Engineer: The target is an F-box domain-containing protein from Bacteroidales: MSINAVKQELLSKLKQEHCFWSYNESSIKDIPDDILIEKTLLHLDLEEINQLFLIYPFRKIKQVWLDNLVPQEDYLYTLNRFLAWYYFKVKKPDVYIKSMATRHFNKMLITNMN

The starting minibinder is: QSEALRIPAQLASLGEPDEHLIERIHRYWEKRLAELEQSGERESAAAQAEMRAIRQALDELDAMLERFSQ

Predicted starting complex, target first:
Amino acid sequence: MSINAVKQELLSKLKQEHCFWSYNESSIKDIPDDILIEKTLLHLDLEEINQLFLIYPFRKIKQVWLDNLVPQEDYLYTLNRFLAWYYFKVKKPDVYIKSMATRHFNKMLITNMN
Amino acid sequence: QSEALRIPAQLASLGEPDEHLIERIHRYWEKRLAELEQSGERESAAAQAEMRAIRQALDELDAMLERFSQ
Repeated sequence: MSINAVKQELLSKLKQEHCFWSYNESSIKDIPDDILIEKTLLHLDLEEINQLFLIYPFRKIKQVWLDNLVPQEDYLYTLNRFLAWYYFKVKKPDVYIKSMATRHFNKMLITNMN
Repeated sequence: QSEALRIPAQLASLGEPDEHLIERIHRYWEKRLAELEQSGERESAAAQAEMRAIRQALDELDAMLERFSQ
């Protein structure tokens, strides 16, 4: 199965789960890679998450996770620790996630000051 | 050692259960079990051991899920 075919299958599954609140969800034919990765990590099953690692570089998936999911520390508490442990092979998930969430927050403060 | 058996122990150690996450993991291992049961190697000692491990993991995930129905 081609990379584009896998992306379209993932998008179709996200539509079935109503993971988009868009007015025209059924007409969505393509989405940014970052959004596909984020929504799949949030909403789809482990099989679909495994498919992300087949079609995207590991570093890309990890960066999306760090940028978009890890900052949601309290809301995504258990999910982030599972992903860190199981997919990203982090030895101490709680310490890692707290550290990376703090780095993200500090980065946001610096950006907003400039 | 089966990867399936490691997951319930790790989830239990996280403190706050996440019913949706547990359901997502349960569906994955159900599918893996069904695939193994339909494989041409299902009767091998290795496949039989893996199927037993997956069934045990699913039972432990089921027990976690039952807590949300109370």

Analyst: All structures and binding outcomes here are computed predictions, not experimental measurements.

Engineer: What happens with I7W and R24V together in the binder?

Analyst: Predicted binding is far weaker than for the starting design, our running best. Originally, Ile7 on the binder's first helix rests against target Trp85 and Tyr86. Arg24, on its second helix, lies against target His43 and hydrogen bonds to the backbone of Leu41, Leu42 and Leu44. The variant cannot be placed reliably, and neither mutation can be blamed alone.

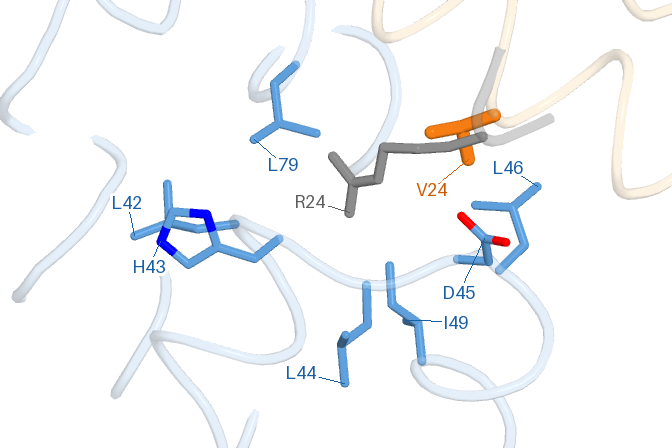
R24V near target Leu42, His43 and Leu44, with the old side chain gray, the new one orange and target residues blue. In every panel, a dashed line is a polar contact in that particular model; the discussion ignores those that don't recur across predictions.

Engineer: How about L14P with R27K?

Analyst: That pair is computed to be strongly unfavorable, leaving the binding position uncertain. In the running best, binder Leu14 touches target Arg81, and binder Arg27 forms a salt bridge with target Asp45. Proline may distort the first helix, while lysine keeps the charge but shortens the reach. Either could matter.

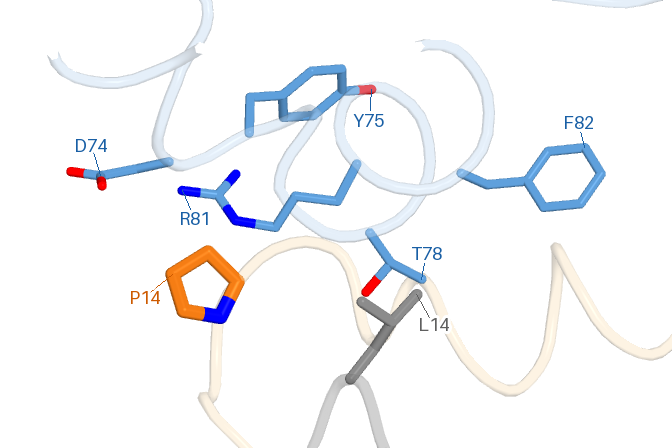
L14P, overlaid on the earlier design's pose, near target Thr78 and Arg81.

Engineer: And R24N alone?

Analyst: It is a much poorer predicted binder, with no dependable placement. Asparagine can donate hydrogen bonds, but is probably too short to reach the target backbone oxygens that arginine engages.

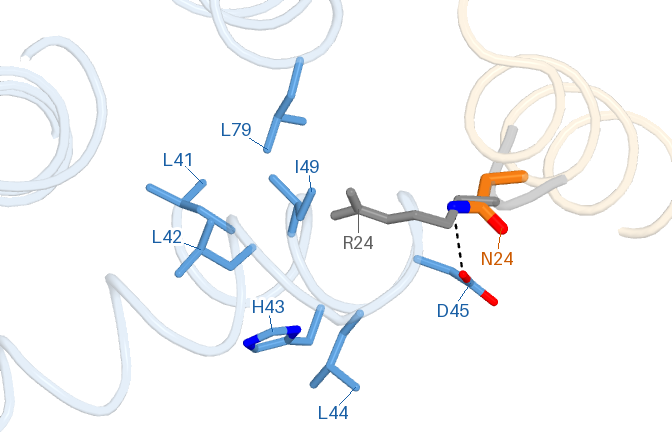
R24N beside target Leu41, Leu42, His43 and Leu44.

Engineer: What does Y28R do on the second helix?

Analyst: Predicted binding becomes far weaker. Binder Tyr28 lies against target Leu46 and Glu47 and hydrogen bonds to Asn50. Arginine might seem suited to the glutamate, but no trustworthy arrangement emerges, suggesting that charge cannot replace the ring's packing.

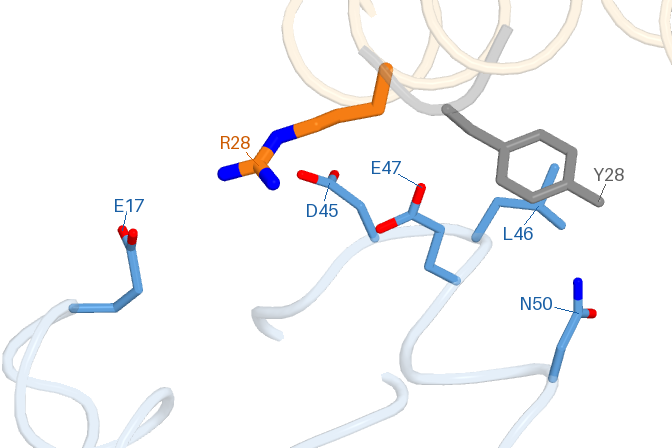
Y28R with target Leu46, Glu47 and Asn50.

Engineer: What about E16F, in the loop between those helices?

Analyst: Predicted binding is essentially unchanged, so the mutation is not kept. Binder residue 16 hydrogen bonds to target Thr78 through its backbone both before and after, which may explain why the side chain matters little.

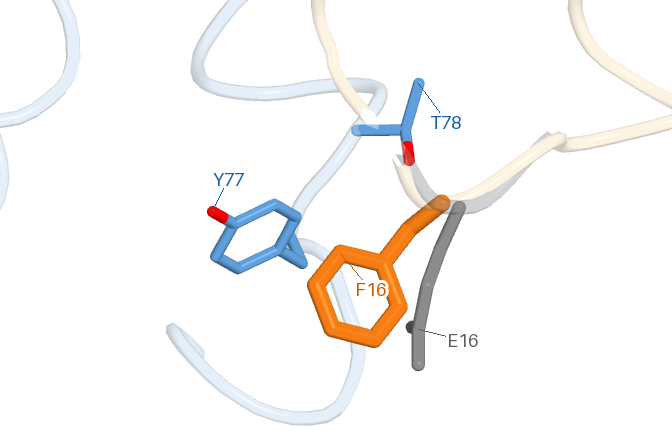
E16F beside target Tyr77 and Thr78.

Engineer: How does E3F fare on the first helix?

Analyst: It is a poorer predicted binder. Binder Glu3 touches target Tyr86 and hydrogen bonds to it. Phenylalanine gives up that bond while contacting both Trp85 and Tyr86. The rigid ring may fit awkwardly, though the contacts alone don't explain the decline.

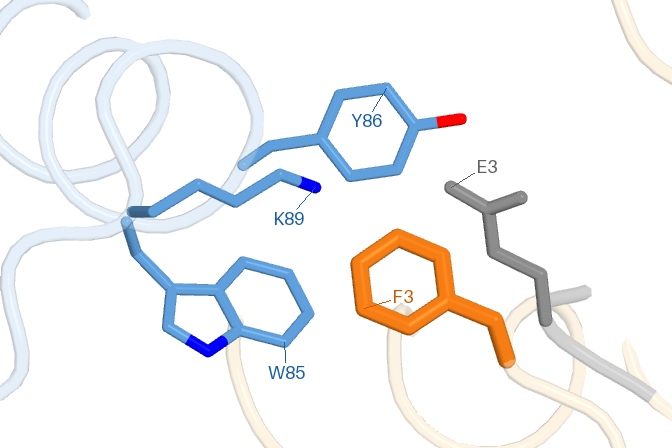
E3F near target Trp85, Tyr86 and Lys89.

Engineer: What comes of R24L?

Analyst: It is computed to be highly unfavorable, and its position on the target is unresolved. Leucine's side chain has no hydrogen bond donor, so it presumably cannot replace arginine's hold on the target backbone.

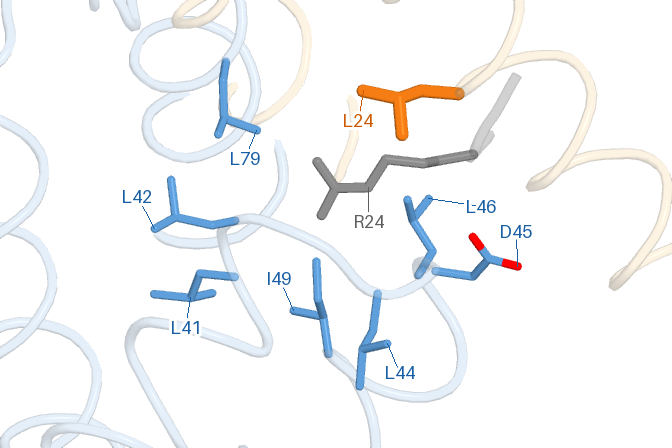
R24L, overlaid on the earlier design's pose, near target Leu41, Leu42 and Leu44.

Engineer: And R24Q?

Analyst: Predicted binding is again much weaker, without a reliable complex. Glutamine is polar and longer than asparagine, yet still no substitute. I infer that this site needs arginine's reach and its charged guanidinium group, which can address several backbone oxygens at once.

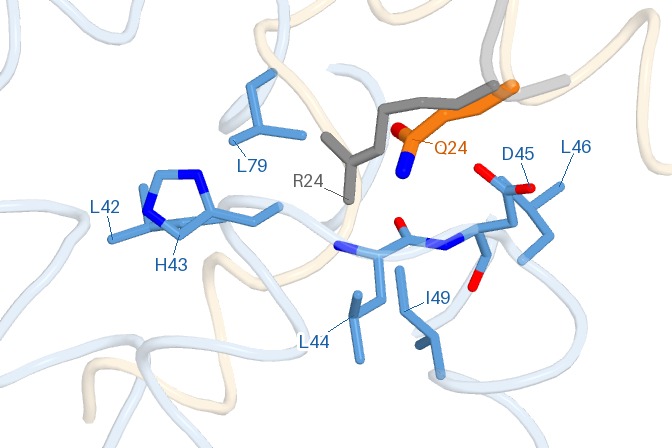
R24Q, overlaid on the earlier design's pose, near target Leu42, His43 and Leu44.

Engineer: What does I7T give?

Analyst: A far poorer predicted binder, whose contacts are uncertain. Threonine branches like isoleucine but is smaller and polar, so it probably offers too little hydrophobic surface to target Trp85 and Tyr86.

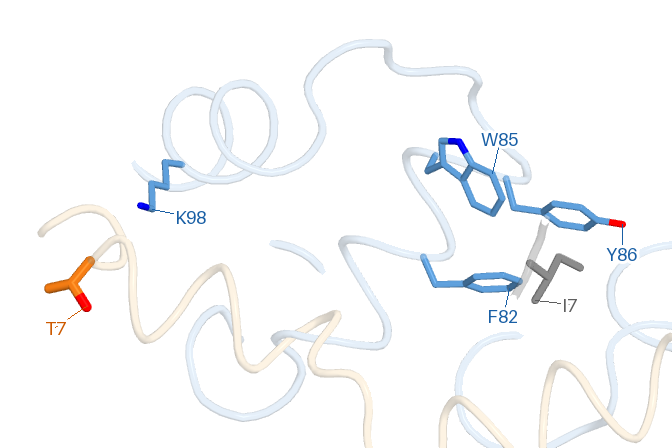
I7T, overlaid on the earlier design's pose, near target Phe82, Trp85 and Tyr86.

Engineer: How about D18L in the loop?

Analyst: That is computed to be very unfavorable. Binder Asp18 touches target Thr78, which hardly explains why the variant has no clear placement. Aspartate just ahead of a helix often stabilizes its first turn, so the cost may lie in the binder's own shape.

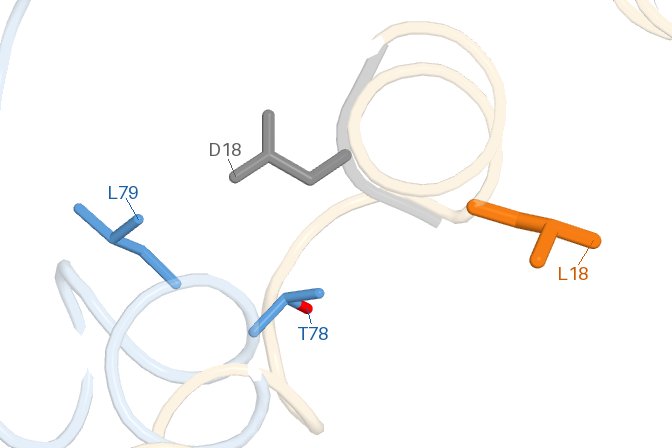
D18L, overlaid on the earlier design's pose, near target Thr78 and Leu79.

Engineer: And L21M on the second helix?

Analyst: Predicted binding is far weaker. Binder Leu21 nestles against target Thr78, Leu79 and Phe82, whereas the methionine variant finds no convincing fit. Both residues are hydrophobic, so leucine's compact, branched shape seems important.

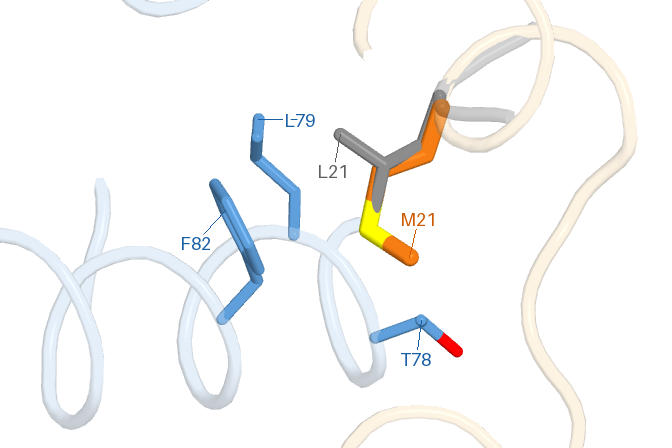
L21M among target Thr78, Leu79 and Phe82.

Engineer: What if Q1M accompanies Y28A?

Analyst: The result is a much poorer predicted binder with an uncertain position. Binder Gln1 has no persistent target contact, while alanine removes the ring that met target Leu46 and Glu47. That makes Y28A the likelier cause, though it isn't isolated.

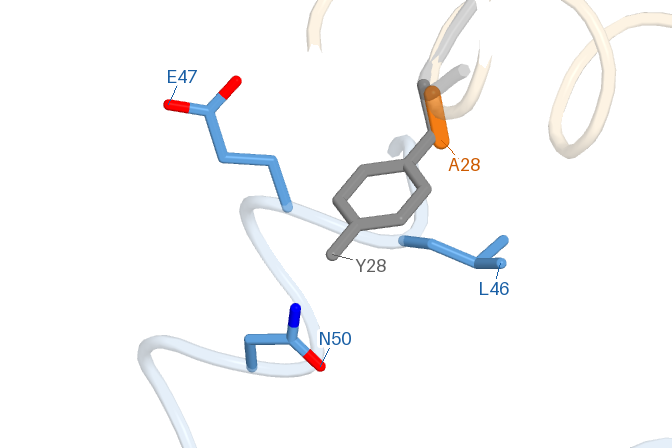
Y28A near target Leu46, Glu47 and Asn50.

Engineer: How do L21Y and Y28K do together?

Analyst: They are computed to be strongly unfavorable, and no reliable contacts emerge. Tyrosine may crowd the space beside target Leu79 and Phe82, while lysine lacks a flat face for target Leu46. Their effects cannot be separated.

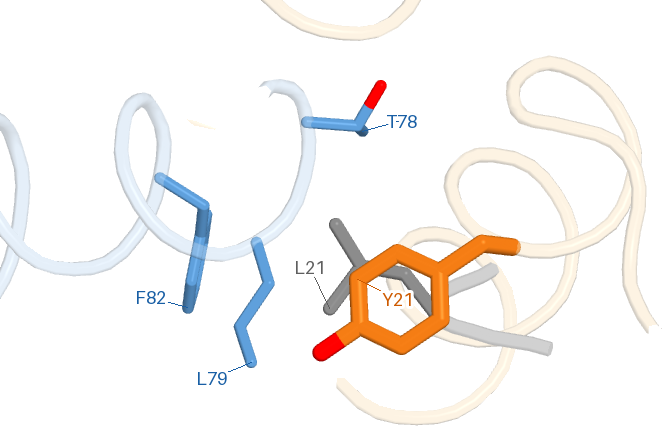
L21Y beside target Thr78, Leu79 and Phe82.

Engineer: What about I7L with R27I?

Analyst: Predicted binding is much weaker, with no settled arrangement, so the start remains the running best. Leucine changes the shape presented to target Trp85 and Tyr86, and isoleucine cannot form the salt bridge to target Asp45. Both could contribute.

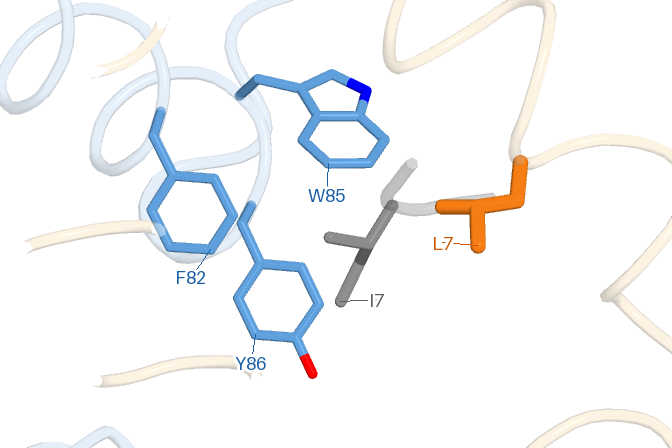
I7L, overlaid on the earlier design's pose, near target Phe82, Trp85 and Tyr86.

Engineer: What does Q10Y do on the first helix?

Analyst: Predicted binding is far stronger, and this becomes the running best. Binder Gln10 touched only target Trp85. Tyrosine keeps that contact, lies against target Arg81 and hydrogen bonds to its backbone. A ring tipped with a hydroxyl plausibly suits this site by supplying packing and a polar anchor together.

Elsewhere, binder Leu11 now meets target Phe82 and binder Leu14 meets target Thr78, while binder Tyr28 loses its hydrogen bond to target Asn50.

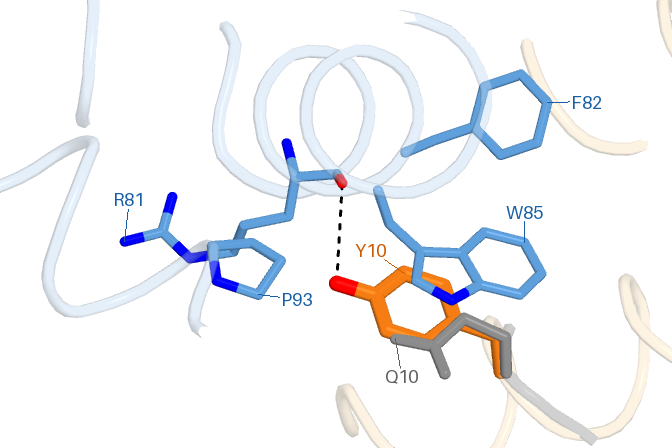
Q10Y with target Arg81, Phe82, Trp85 and Pro93.

Engineer: On that background, how do I7N and Y10I fare?

Analyst: They make a far poorer predicted binder that cannot be positioned with confidence. In the running best, binder Ile7 touches target Phe82, Trp85 and Tyr86, an aromatic patch probably ill suited to asparagine. Isoleucine at position 10 also lacks the hydroxyl for bonding to target Arg81, so the cause may be shared.

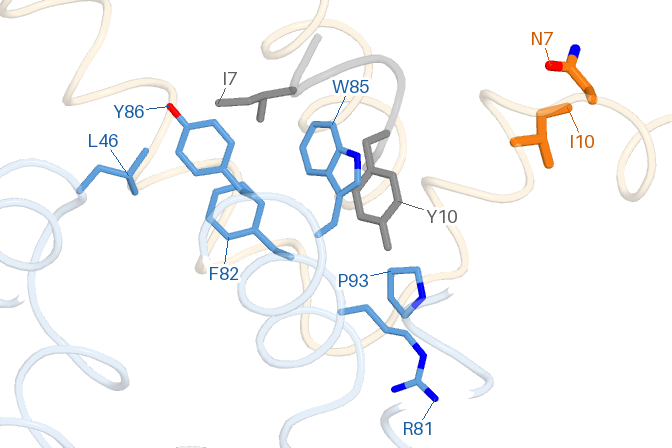
Y10I and I7N, overlaid on the earlier design's pose, near target Arg81, Phe82, Trp85 and Tyr86.

Engineer: And Y10V with E16M?

Analyst: The combination is computed to be highly unfavorable. Binder Val10 still touches target Trp85 but loses the packing and hydrogen bond with Arg81, and binder Leu11 loses target Phe82. Binder Met16 preserves glutamate's contact with target Tyr77 and its backbone bond to Thr78. That points toward the missing tyrosine, without proving it.

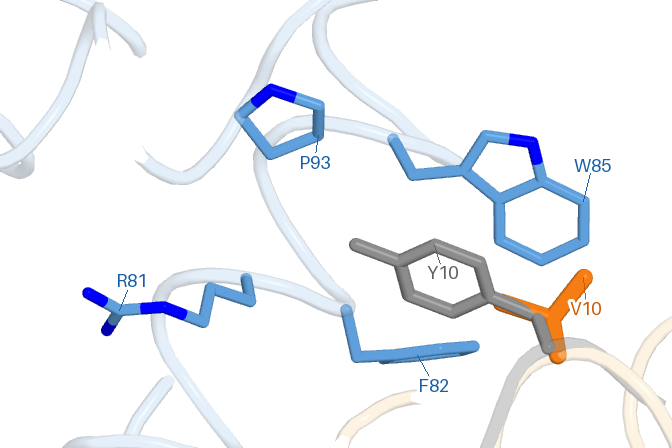
Y10V near target Arg81, Phe82 and Trp85.

Engineer: What happens with E3I?

Analyst: It is a better predicted binder, and the mutation joins Q10Y in the running best. Isoleucine trades the hydrogen bond to target Tyr86 for packing across Trp85 and Tyr86. Binder Tyr28 regains its bond to target Asn50, while binder Leu11 eases away from target Phe82.

Phenylalanine reached the same rings with weaker predicted binding, so hydrophobicity alone is an incomplete explanation. The smaller isoleucine may fit better, but E3F came without binder Tyr10, which clouds the comparison.

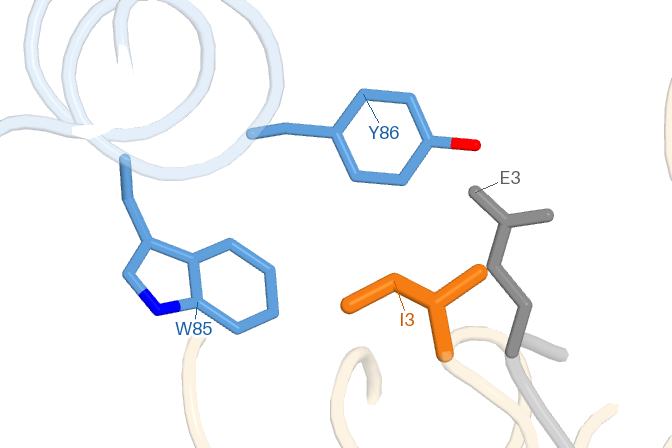
E3I beside target Trp85 and Tyr86.

Engineer: How about I7M with L11V?

Analyst: The pair is computed to be favorable, and both mutations are kept. Binder Met7 retains isoleucine's contacts with target Trp85 and Tyr86 and also reaches Leu46 and Phe82. Binder residue 11 only grazes target Thr78 and Phe82 as either leucine or valine, and binder Tyr28 again loses its bond to target Asn50. Methionine's long, flexible chain may fill the hydrophobic patch more fully, but neither mutation's contribution is isolated.

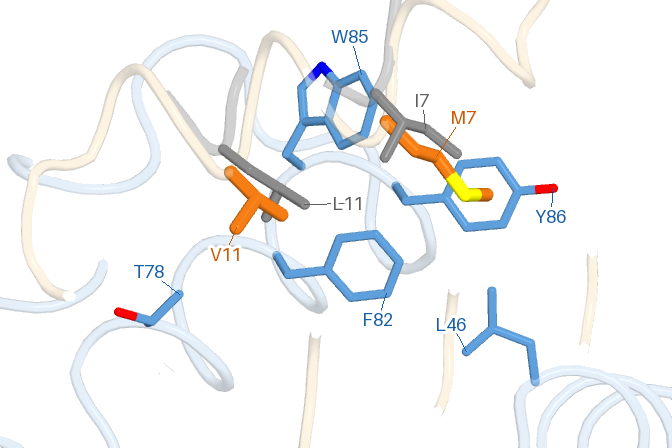
I7M and L11V with target Leu46, Thr78, Phe82, Trp85 and Tyr86.

Engineer: Which design is best overall?

Analyst: The one carrying E3I, I7M, Q10Y and L11V. Its predicted binding is far stronger than the start's, and its interface is modelled with confidence. Its sequence is: QSIALRMPAYVASLGEPDEHLIERIHRYWEKRLAELEQSGERESAAAQAEMRAIRQALDELDAMLERFSQ

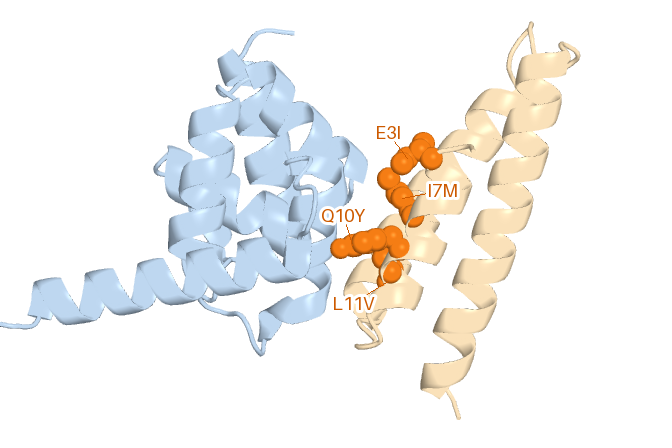
The whole final complex, with the target pale blue, the binder pale orange and side chains that differ from the start as orange spheres.

Engineer: What does this target want from a binder?

Analyst: The predictions favor a first helix that covers target Phe82, Trp85 and Tyr86 with well-fitted hydrophobic side chains, here binder Ile3 and Met7, the latter alongside Val11. Binder Tyr10 adds a ring against target Trp85 and a hydrogen bond to the Arg81 backbone.

On the second helix, they favor binder Leu21 against target Thr78, Leu79 and Phe82, and binder Arg24 bonding to the backbone of target Leu41, Leu42 and Leu44. Binder Tyr28 seems to matter more for packing than for its hydrogen bond. Binder Arg27 and Lys31 pair with target Asp45 and Glu47, though their individual importance is untested. In the binder's loop, Asp18 is worth keeping, while position 16 appears tolerant.

They disfavor replacing binder Arg24 with shorter, neutral residues, reshaping Leu21, removing the rings at 10 or 28, or putting small polar residues at 7. Phenylalanine at 3 and possibly proline at 14 also look best avoided.